Reading a nanobody interface with a DUF4873 protein

The target is a DUF4873 domain-containing protein from Yinghuangia seranimata, and the sequence shown may be one domain of it.

Target sequence: MENYAGTATILAGGTSYPCTAELVAAEFGAGGTAEWGGRLSVEDPDTAWAVTDAADPHVRLDGGEGPFTVAEVEGDTVLRIVGAGPVPWRT

The site lies mostly on strands, which carry the target's Val24 to Ala26, Phe28, Glu35, Arg39, Thr69 to Ala71, Arg80 and Val82. Loops add Met1, Gly29, Ala30 and Gly38. The binder is a nanobody of 115 residues.

Starting nanobody: QVQLVESGGGLVQAGGSLRLSCAASGFTFRFFNMYWYRQAPGKEREWVAAIRADDDSTEYADSVKGRFTISRDNAKNTVYLQMNSLKPEDTAVYYCYVFSWGEYWGQGTQVTVSA

A model of the two together, with the target as the first chain:
């Protein structure tokens, strides 16, 4: 599995939120289809709620940006996410 | 805590049909794409089919297109593989797979297709 760990930015509801990302990716199927996801840690619970409520949240990393769905919230400030589309840290 | 349990394998004559099931637990099933793989003796595990969580769209390996159908039932946390027009070369252990913040495999179910 390939990993990303570092600072990142959540784009949600027209607002940017700083976060720490701990993400993993793996490739499957023909044509190199990829799955990615993991943890985004935000500064406070109101931010976590705002991201969970947003219609089309994205995470921006050093290498790119990708959409995601929040599957769970751990504690009040850790979003467990499922990414969509290409792996965002592979350019 | 993630569990995938395959069932429905068996011995069938060429041209026959089988339906595989994979019961999933330990994660929020509706958010995750689901996959079937297979591994024949002496060969590497190969992808067979996928079904997407967001729109239920499906993809198939060329060797099974038109013969196999993947489906899911989110109320039952179950993914299925309907296998029709089976050939001896479909003989393999069939595995259910999910990427849920890590890679998880079922134990597999044996499918044997006799000539």

Numbering runs sequentially along each chain rather than following an antibody scheme. Every structure and outcome here is computed by a model, and none is a laboratory measurement. Each variant is made from, and compared with, the best design so far, called the reference.

Briefly, how is T28A/Y35H predicted to affect binding?

Result: It improves it, and this variant becomes the reference. In CDR1, the smaller His35 keeps the tyrosine's hydrogen bond to target Glu35 and its packing against target Phe28, while no longer packing on the glutamate. Binder position 28 only grazes the target before and after, and binder Phe32 gains contact with target Ala71. Neither mutation can be credited alone.

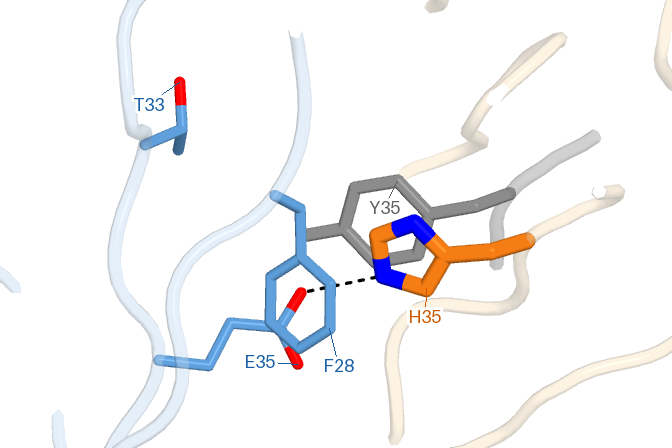
Y35H beside target Phe28, Thr33 and Glu35, with the old side chain gray, the new one orange and target residues blue. Only one of the repeated predictions is pictured each time, with dashes for its possible hydrogen bonds; the discussion ignores those that don't recur across predictions.

What is the predicted binding outcome of W101E?

Result: No meaningful shift, so the reference stays. In CDR3, Trp101 lies against target Gly37, Gly38, Ala71, Glu72 and Arg80 and hydrogen bonds to the backbone of Ile81. Glutamate trades all this for a salt bridge with target Arg80, which seems to offset the lost packing.

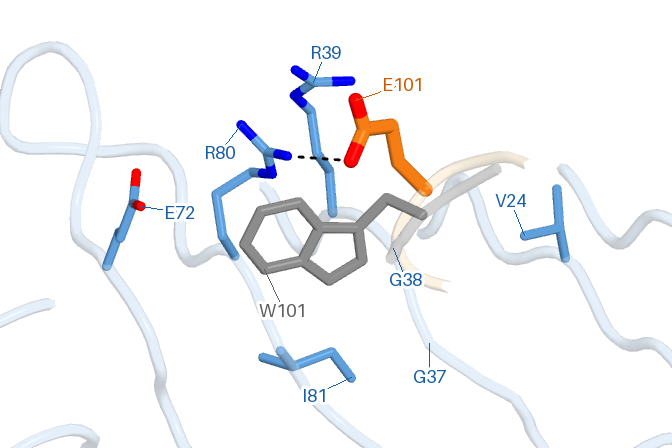
W101E with target Gly37, Gly38, Arg39, Arg80 and Ile81.

In your view, does W101Y push the predicted affinity up or down?

Result: Neither direction, it seems, and the reference is unchanged. Tyrosine packs against target Gly37, Gly38, Arg80 and Ile81 but lacks the backbone hydrogen bond, and binder Phe32 leaves target Ala71. A smaller aromatic ring appears to be an adequate substitute here.

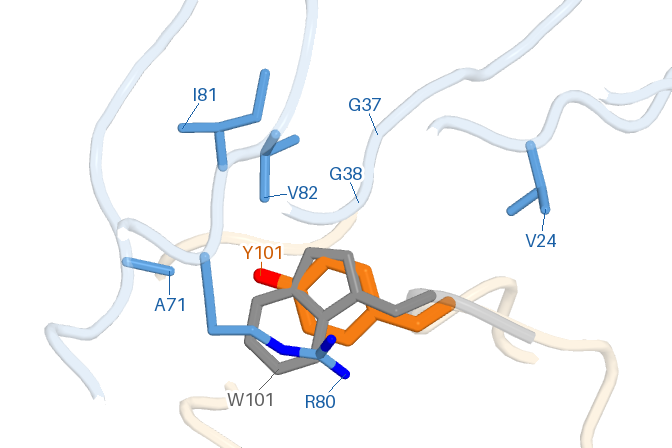
W101Y with target Gly37, Gly38, Arg80 and Ile81.

Predict the consequence of Y97M for target engagement.

Result: Probably stronger engagement, and Met97 is carried forward. Both side chains at this CDR3 position rest against target Phe28, but flexible, nonpolar methionine may fit the ring more comfortably. Binder Glu103 now reaches Phe28 too, and framework Trp47 gains target Ala30, although binder Phe32 and Phe99 lose contact with target Ala71 and Trp36, respectively.

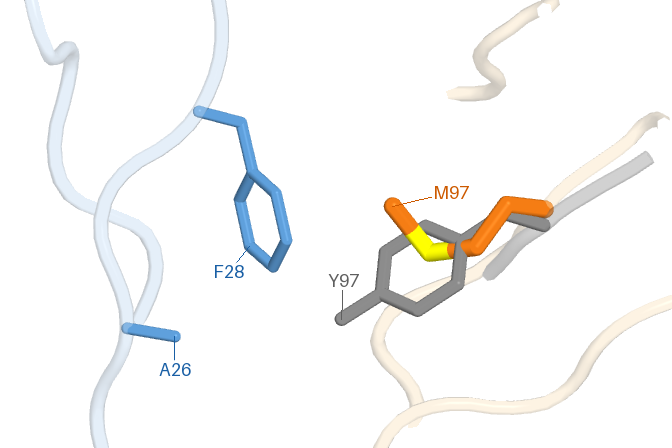
Y97M with target Ala26 and Phe28.

Is F31R/W101V expected to make the nanobody a weaker binder?

Result: Yes, much weaker, and the variant is dropped. The model cannot place it reliably, so its contacts are unknown. In the reference, Phe31 of CDR1 covers target Thr69 and Ala71, while Trp101 spans the patch around target Gly38 and Arg80. Losing both rings may remove too much packing, but their shares cannot be separated.

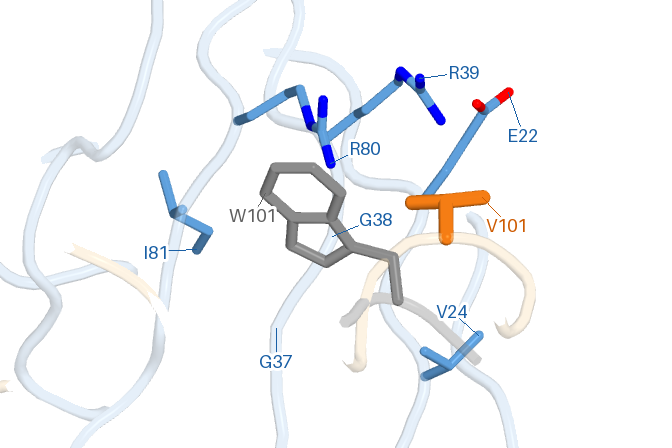
W101V with target Gly37, Gly38, Arg39, Arg80 and Ile81.

In short, what does R52F do to predicted binding?

Result: It impairs it severely, and Arg52 stays. This CDR2 arginine only brushes target Thr33, whereas phenylalanine packs against it, and binder Phe32 regains target Ala71. However, binder Trp101 loses target Gly37 and Ile81, including the backbone hydrogen bond. The new ring may shift the nanobody, gaining local contact at a cost elsewhere.

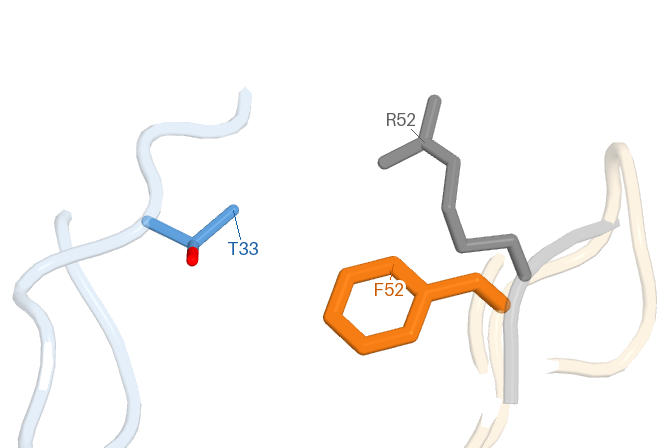
R52F beside target Thr33.

What binding outcome would you expect from F99W/E103I?

Result: A predicted reduction, so the reference stands. Phe99 of CDR3 sits among target Met1, Val24, Ala25, Ala26, Phe28 and Glu35. Tryptophan keeps these neighbours and adds Trp36, while binder position 103 packs on target Phe28 either way. The contacts do not explain the loss, though the larger ring may be crowded.

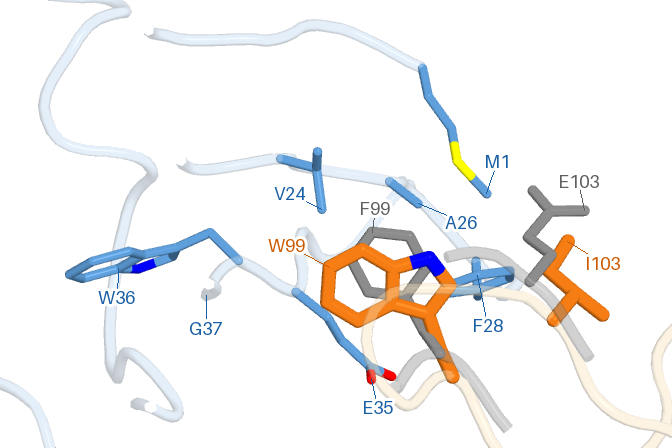
F99W/E103I with target Met1, Val24, Ala26, Phe28, Glu35 and Trp36.

With Met97 now in the reference, would you say W101E moves the predicted affinity up or down?

Result: Up, and Glu101 joins the reference. The tryptophan's packing and backbone hydrogen bond disappear again, but the carboxylate now pairs with target Arg39 as well as Arg80. Binder Ser100 gains a hydrogen bond to Arg80, the backbone of binder Ala28 bonds to target Glu72, and binder Phe32 returns to target Ala71. The earlier reference differed only at position 97, so a mutation's predicted value can depend on its background.

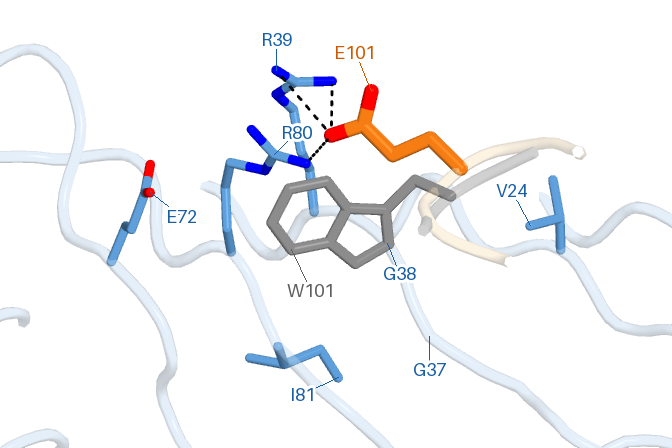
W101E with target Gly38, Arg39, Glu72 and Arg80.

Predict how F99Y/E101Y affects target engagement.

Result: Probably far weaker engagement, and neither mutation is kept. No dependable binding arrangement emerges. Binder Tyr101 cannot form the glutamate's salt bridges, and Tyr99 would bring a hydroxyl to the largely nonpolar patch around target Val24 and Ala26. Either could contribute.

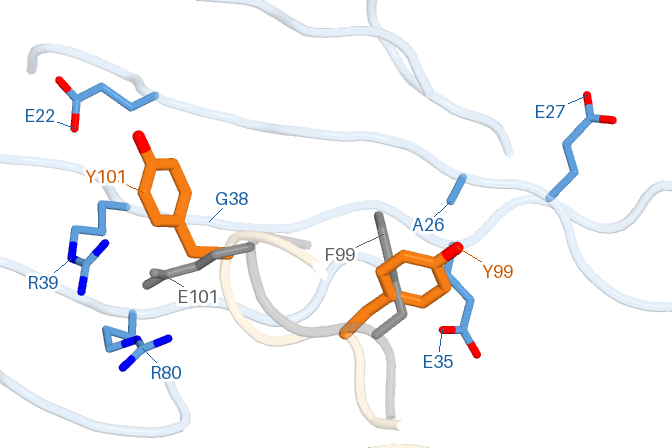
F99Y/E101Y with target Ala26, Glu35, Arg39 and Arg80.

Does E101G weaken the modelled binding?

Result: Yes, greatly, so Glu101 stays. Glycine gives up the salt bridges with target Arg39 and Arg80 and only skims target Val24, Gly37 and Gly38. Unlike the aromatic residues seen here earlier, it offers no packing in place of charge, and it may also loosen the loop.

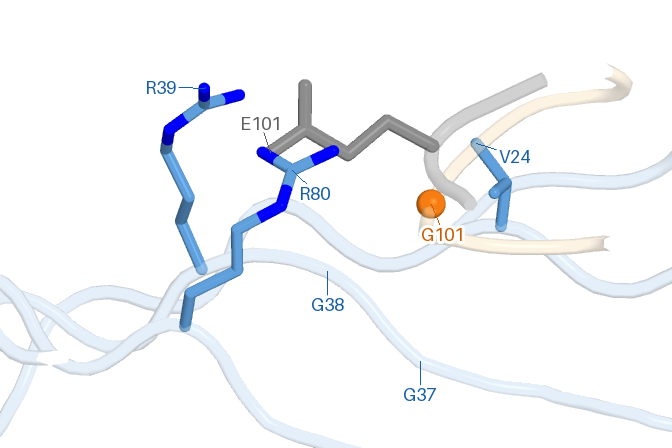
E101G with target Val24, Gly37, Gly38, Arg39 and Arg80.

Briefly, how does A28Y bear on predicted binding?

Result: It impairs it, and the alanine is retained. Binder Ala28 touches target Glu72 and hydrogen bonds to it through its own backbone. Tyrosine packs against target Ala71 and Glu72 but loses that bond, suggesting that its bulk nudges CDR1 out of position.

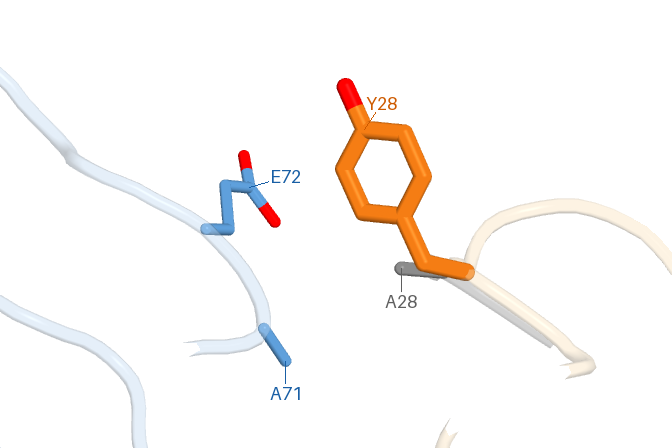
A28Y with target Ala71 and Glu72.

What is the expected outcome for binding of M97Y/F99Y?

Result: A large predicted reduction, leaving the reference as it is. The model finds no trustworthy placement. The variant undoes the favorable methionine against target Phe28 and again adds a hydroxyl to binder Phe99. Both variants with Tyr99 fare badly, which casts suspicion on it, but neither isolates it.

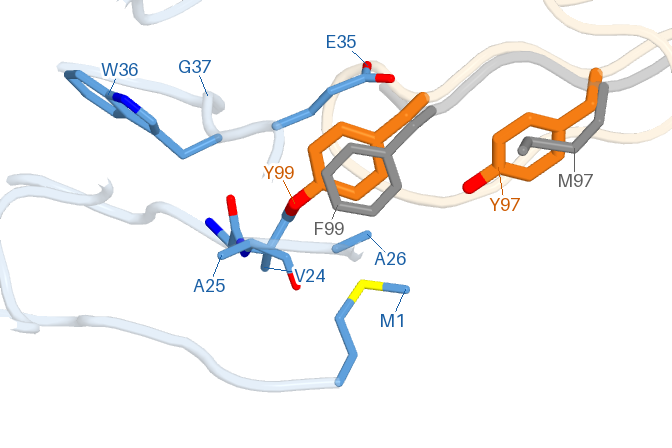
M97Y/F99Y with target Met1, Val24, Ala25, Ala26 and Glu35.

Do you think E103I raises or lowers the predicted affinity?

Result: It raises it, and Ile103 is carried forward. Both residues at this CDR3 position contact target Phe28, but a branched hydrocarbon probably suits the aromatic ring better than a carboxylate does. The gain comes even though binder Glu101 loses its salt bridge with target Arg39. This points to Trp99 as the problem in F99W/E103I, although the reference has changed since then.

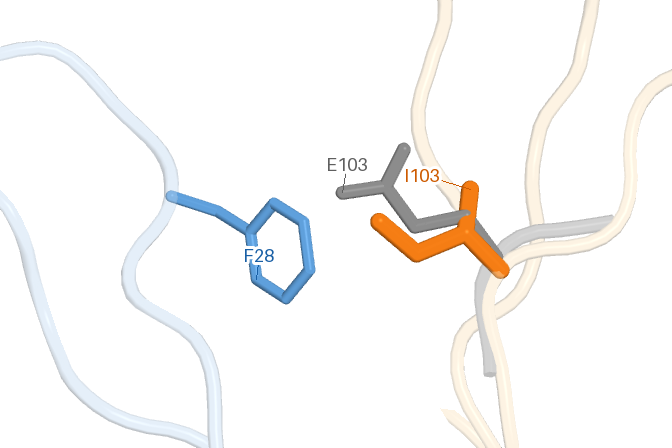
E103I beside target Phe28.

Predict what D54A/S100N means for target engagement.

Result: Probably stronger engagement, making this the new reference. Binder position 54, in CDR2, has no lasting target contact with either residue, and Asn100 in CDR3, like the serine, only grazes target Arg80. The effect may be indirect: binder Glu101 recovers its salt bridge with target Arg39 and packs against Gly38 and Arg39, while binder Ala28 loses its bond to target Glu72. Which mutation matters is unresolved.

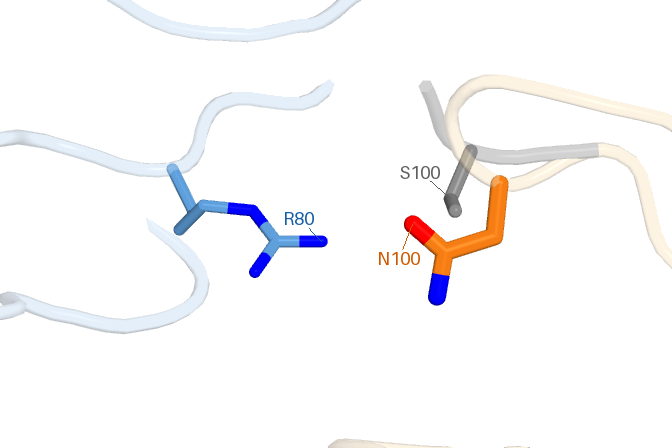
S100N beside target Arg80.

Is the nanobody predicted to bind more weakly with E101P?

Result: Yes, more weakly, and the variant is set aside. Proline packs against target Val24, Gly37 and Gly38, and binder Phe99 gains target Trp36, but the salt bridges with target Arg39 and Arg80 vanish. This modest packing apparently cannot replace the charge pairing.

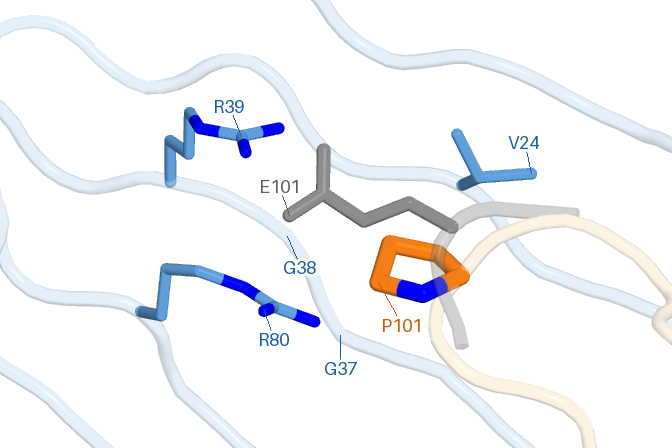
E101P with target Val24, Gly37, Gly38, Arg39 and Arg80.

In brief, how does F31H/G102D affect modelled binding?

Result: It has no clear effect, so the reference holds. Binder His31 keeps the phenylalanine's contact with target Ala71 and replaces packing on Thr69 with a hydrogen bond, perhaps an even exchange. Position 102 in CDR3 hardly reaches target Met1 with either residue. Binder Ala28 and Ile103 gain contact with target Ala71 and Met1, respectively, without a net predicted benefit.

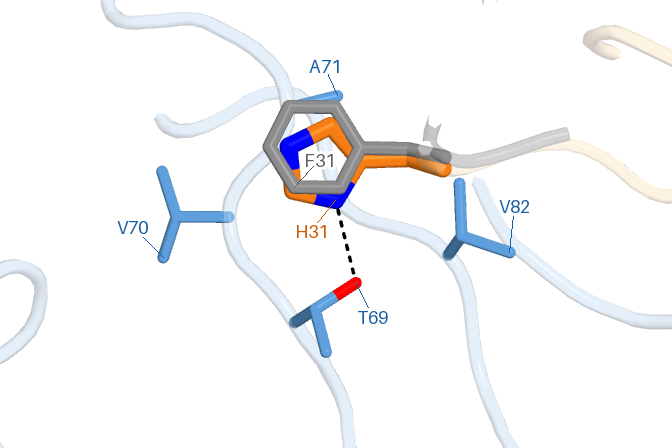
F31H with target Thr69, Val70, Ala71 and Val82.

What binding outcome is predicted for F99Q/I103L?

Result: A large reduction, and the variant is rejected. The model cannot settle on a binding position. Glutamine replaces the well-surrounded ring of binder Phe99 with a polar amide, while leucine only reshapes the nonpolar side chain facing target Phe28. Chemistry makes F99Q the likelier cause, but it is not tested alone.

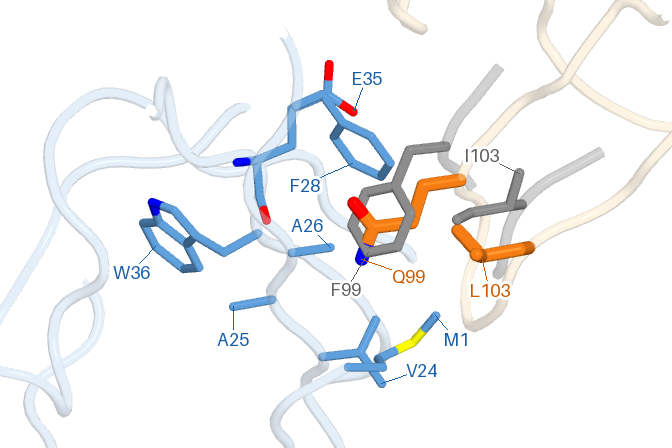
F99Q/I103L with target Met1, Val24, Ala25, Ala26, Phe28 and Glu35.

The best design overall carries T28A/Y35H/D54A/Y97M/S100N/W101E/E103I. It is predicted to bind far better than the starting nanobody, and its interface is modelled with confidence.

Final nanobody: QVQLVESGGGLVQAGGSLRLSCAASGFAFRFFNMHWYRQAPGKEREWVAAIRAADDSTEYADSVKGRFTISRDNAKNTVYLQMNSLKPEDTAVYYCMVFNEGIYWGQGTQVTVSA

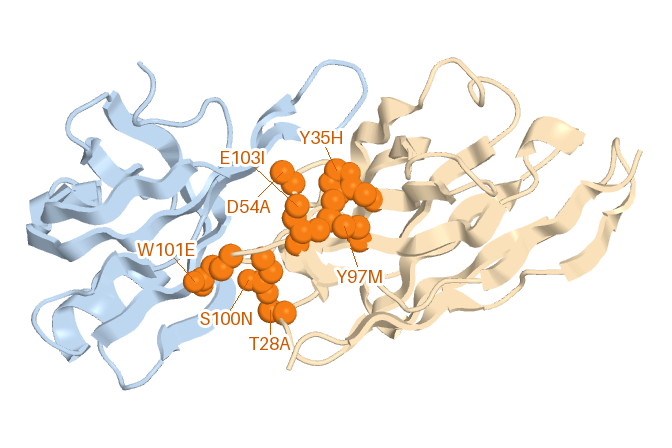
The final complex, with the target pale blue, the binder pale orange and the side chains that differ from the start shown as orange spheres.

For this target, the predictions favor nonpolar side chains around its Phe28: methionine at binder position 97, isoleucine at 103 and phenylalanine at 99, which also covers target Val24 to Ala26. They favor glutamate at binder position 101, facing target Arg39 and Arg80. The best design also answers target Glu35 with hydrogen bonds from Asn33 and His35, lays Phe31 and Phe32 over target Thr69, Ala71 and Val82, and rests Trp47 on target Gly29 and Ala30. Histidine appears tolerable at binder position 31.

The predictions argue against glycine or proline at binder position 101, tyrosine at 28 and phenylalanine at 52, even where these add contacts. They also favor leaving binder Phe99 alone, since every variant that replaces it fares worse, though each carries a second mutation.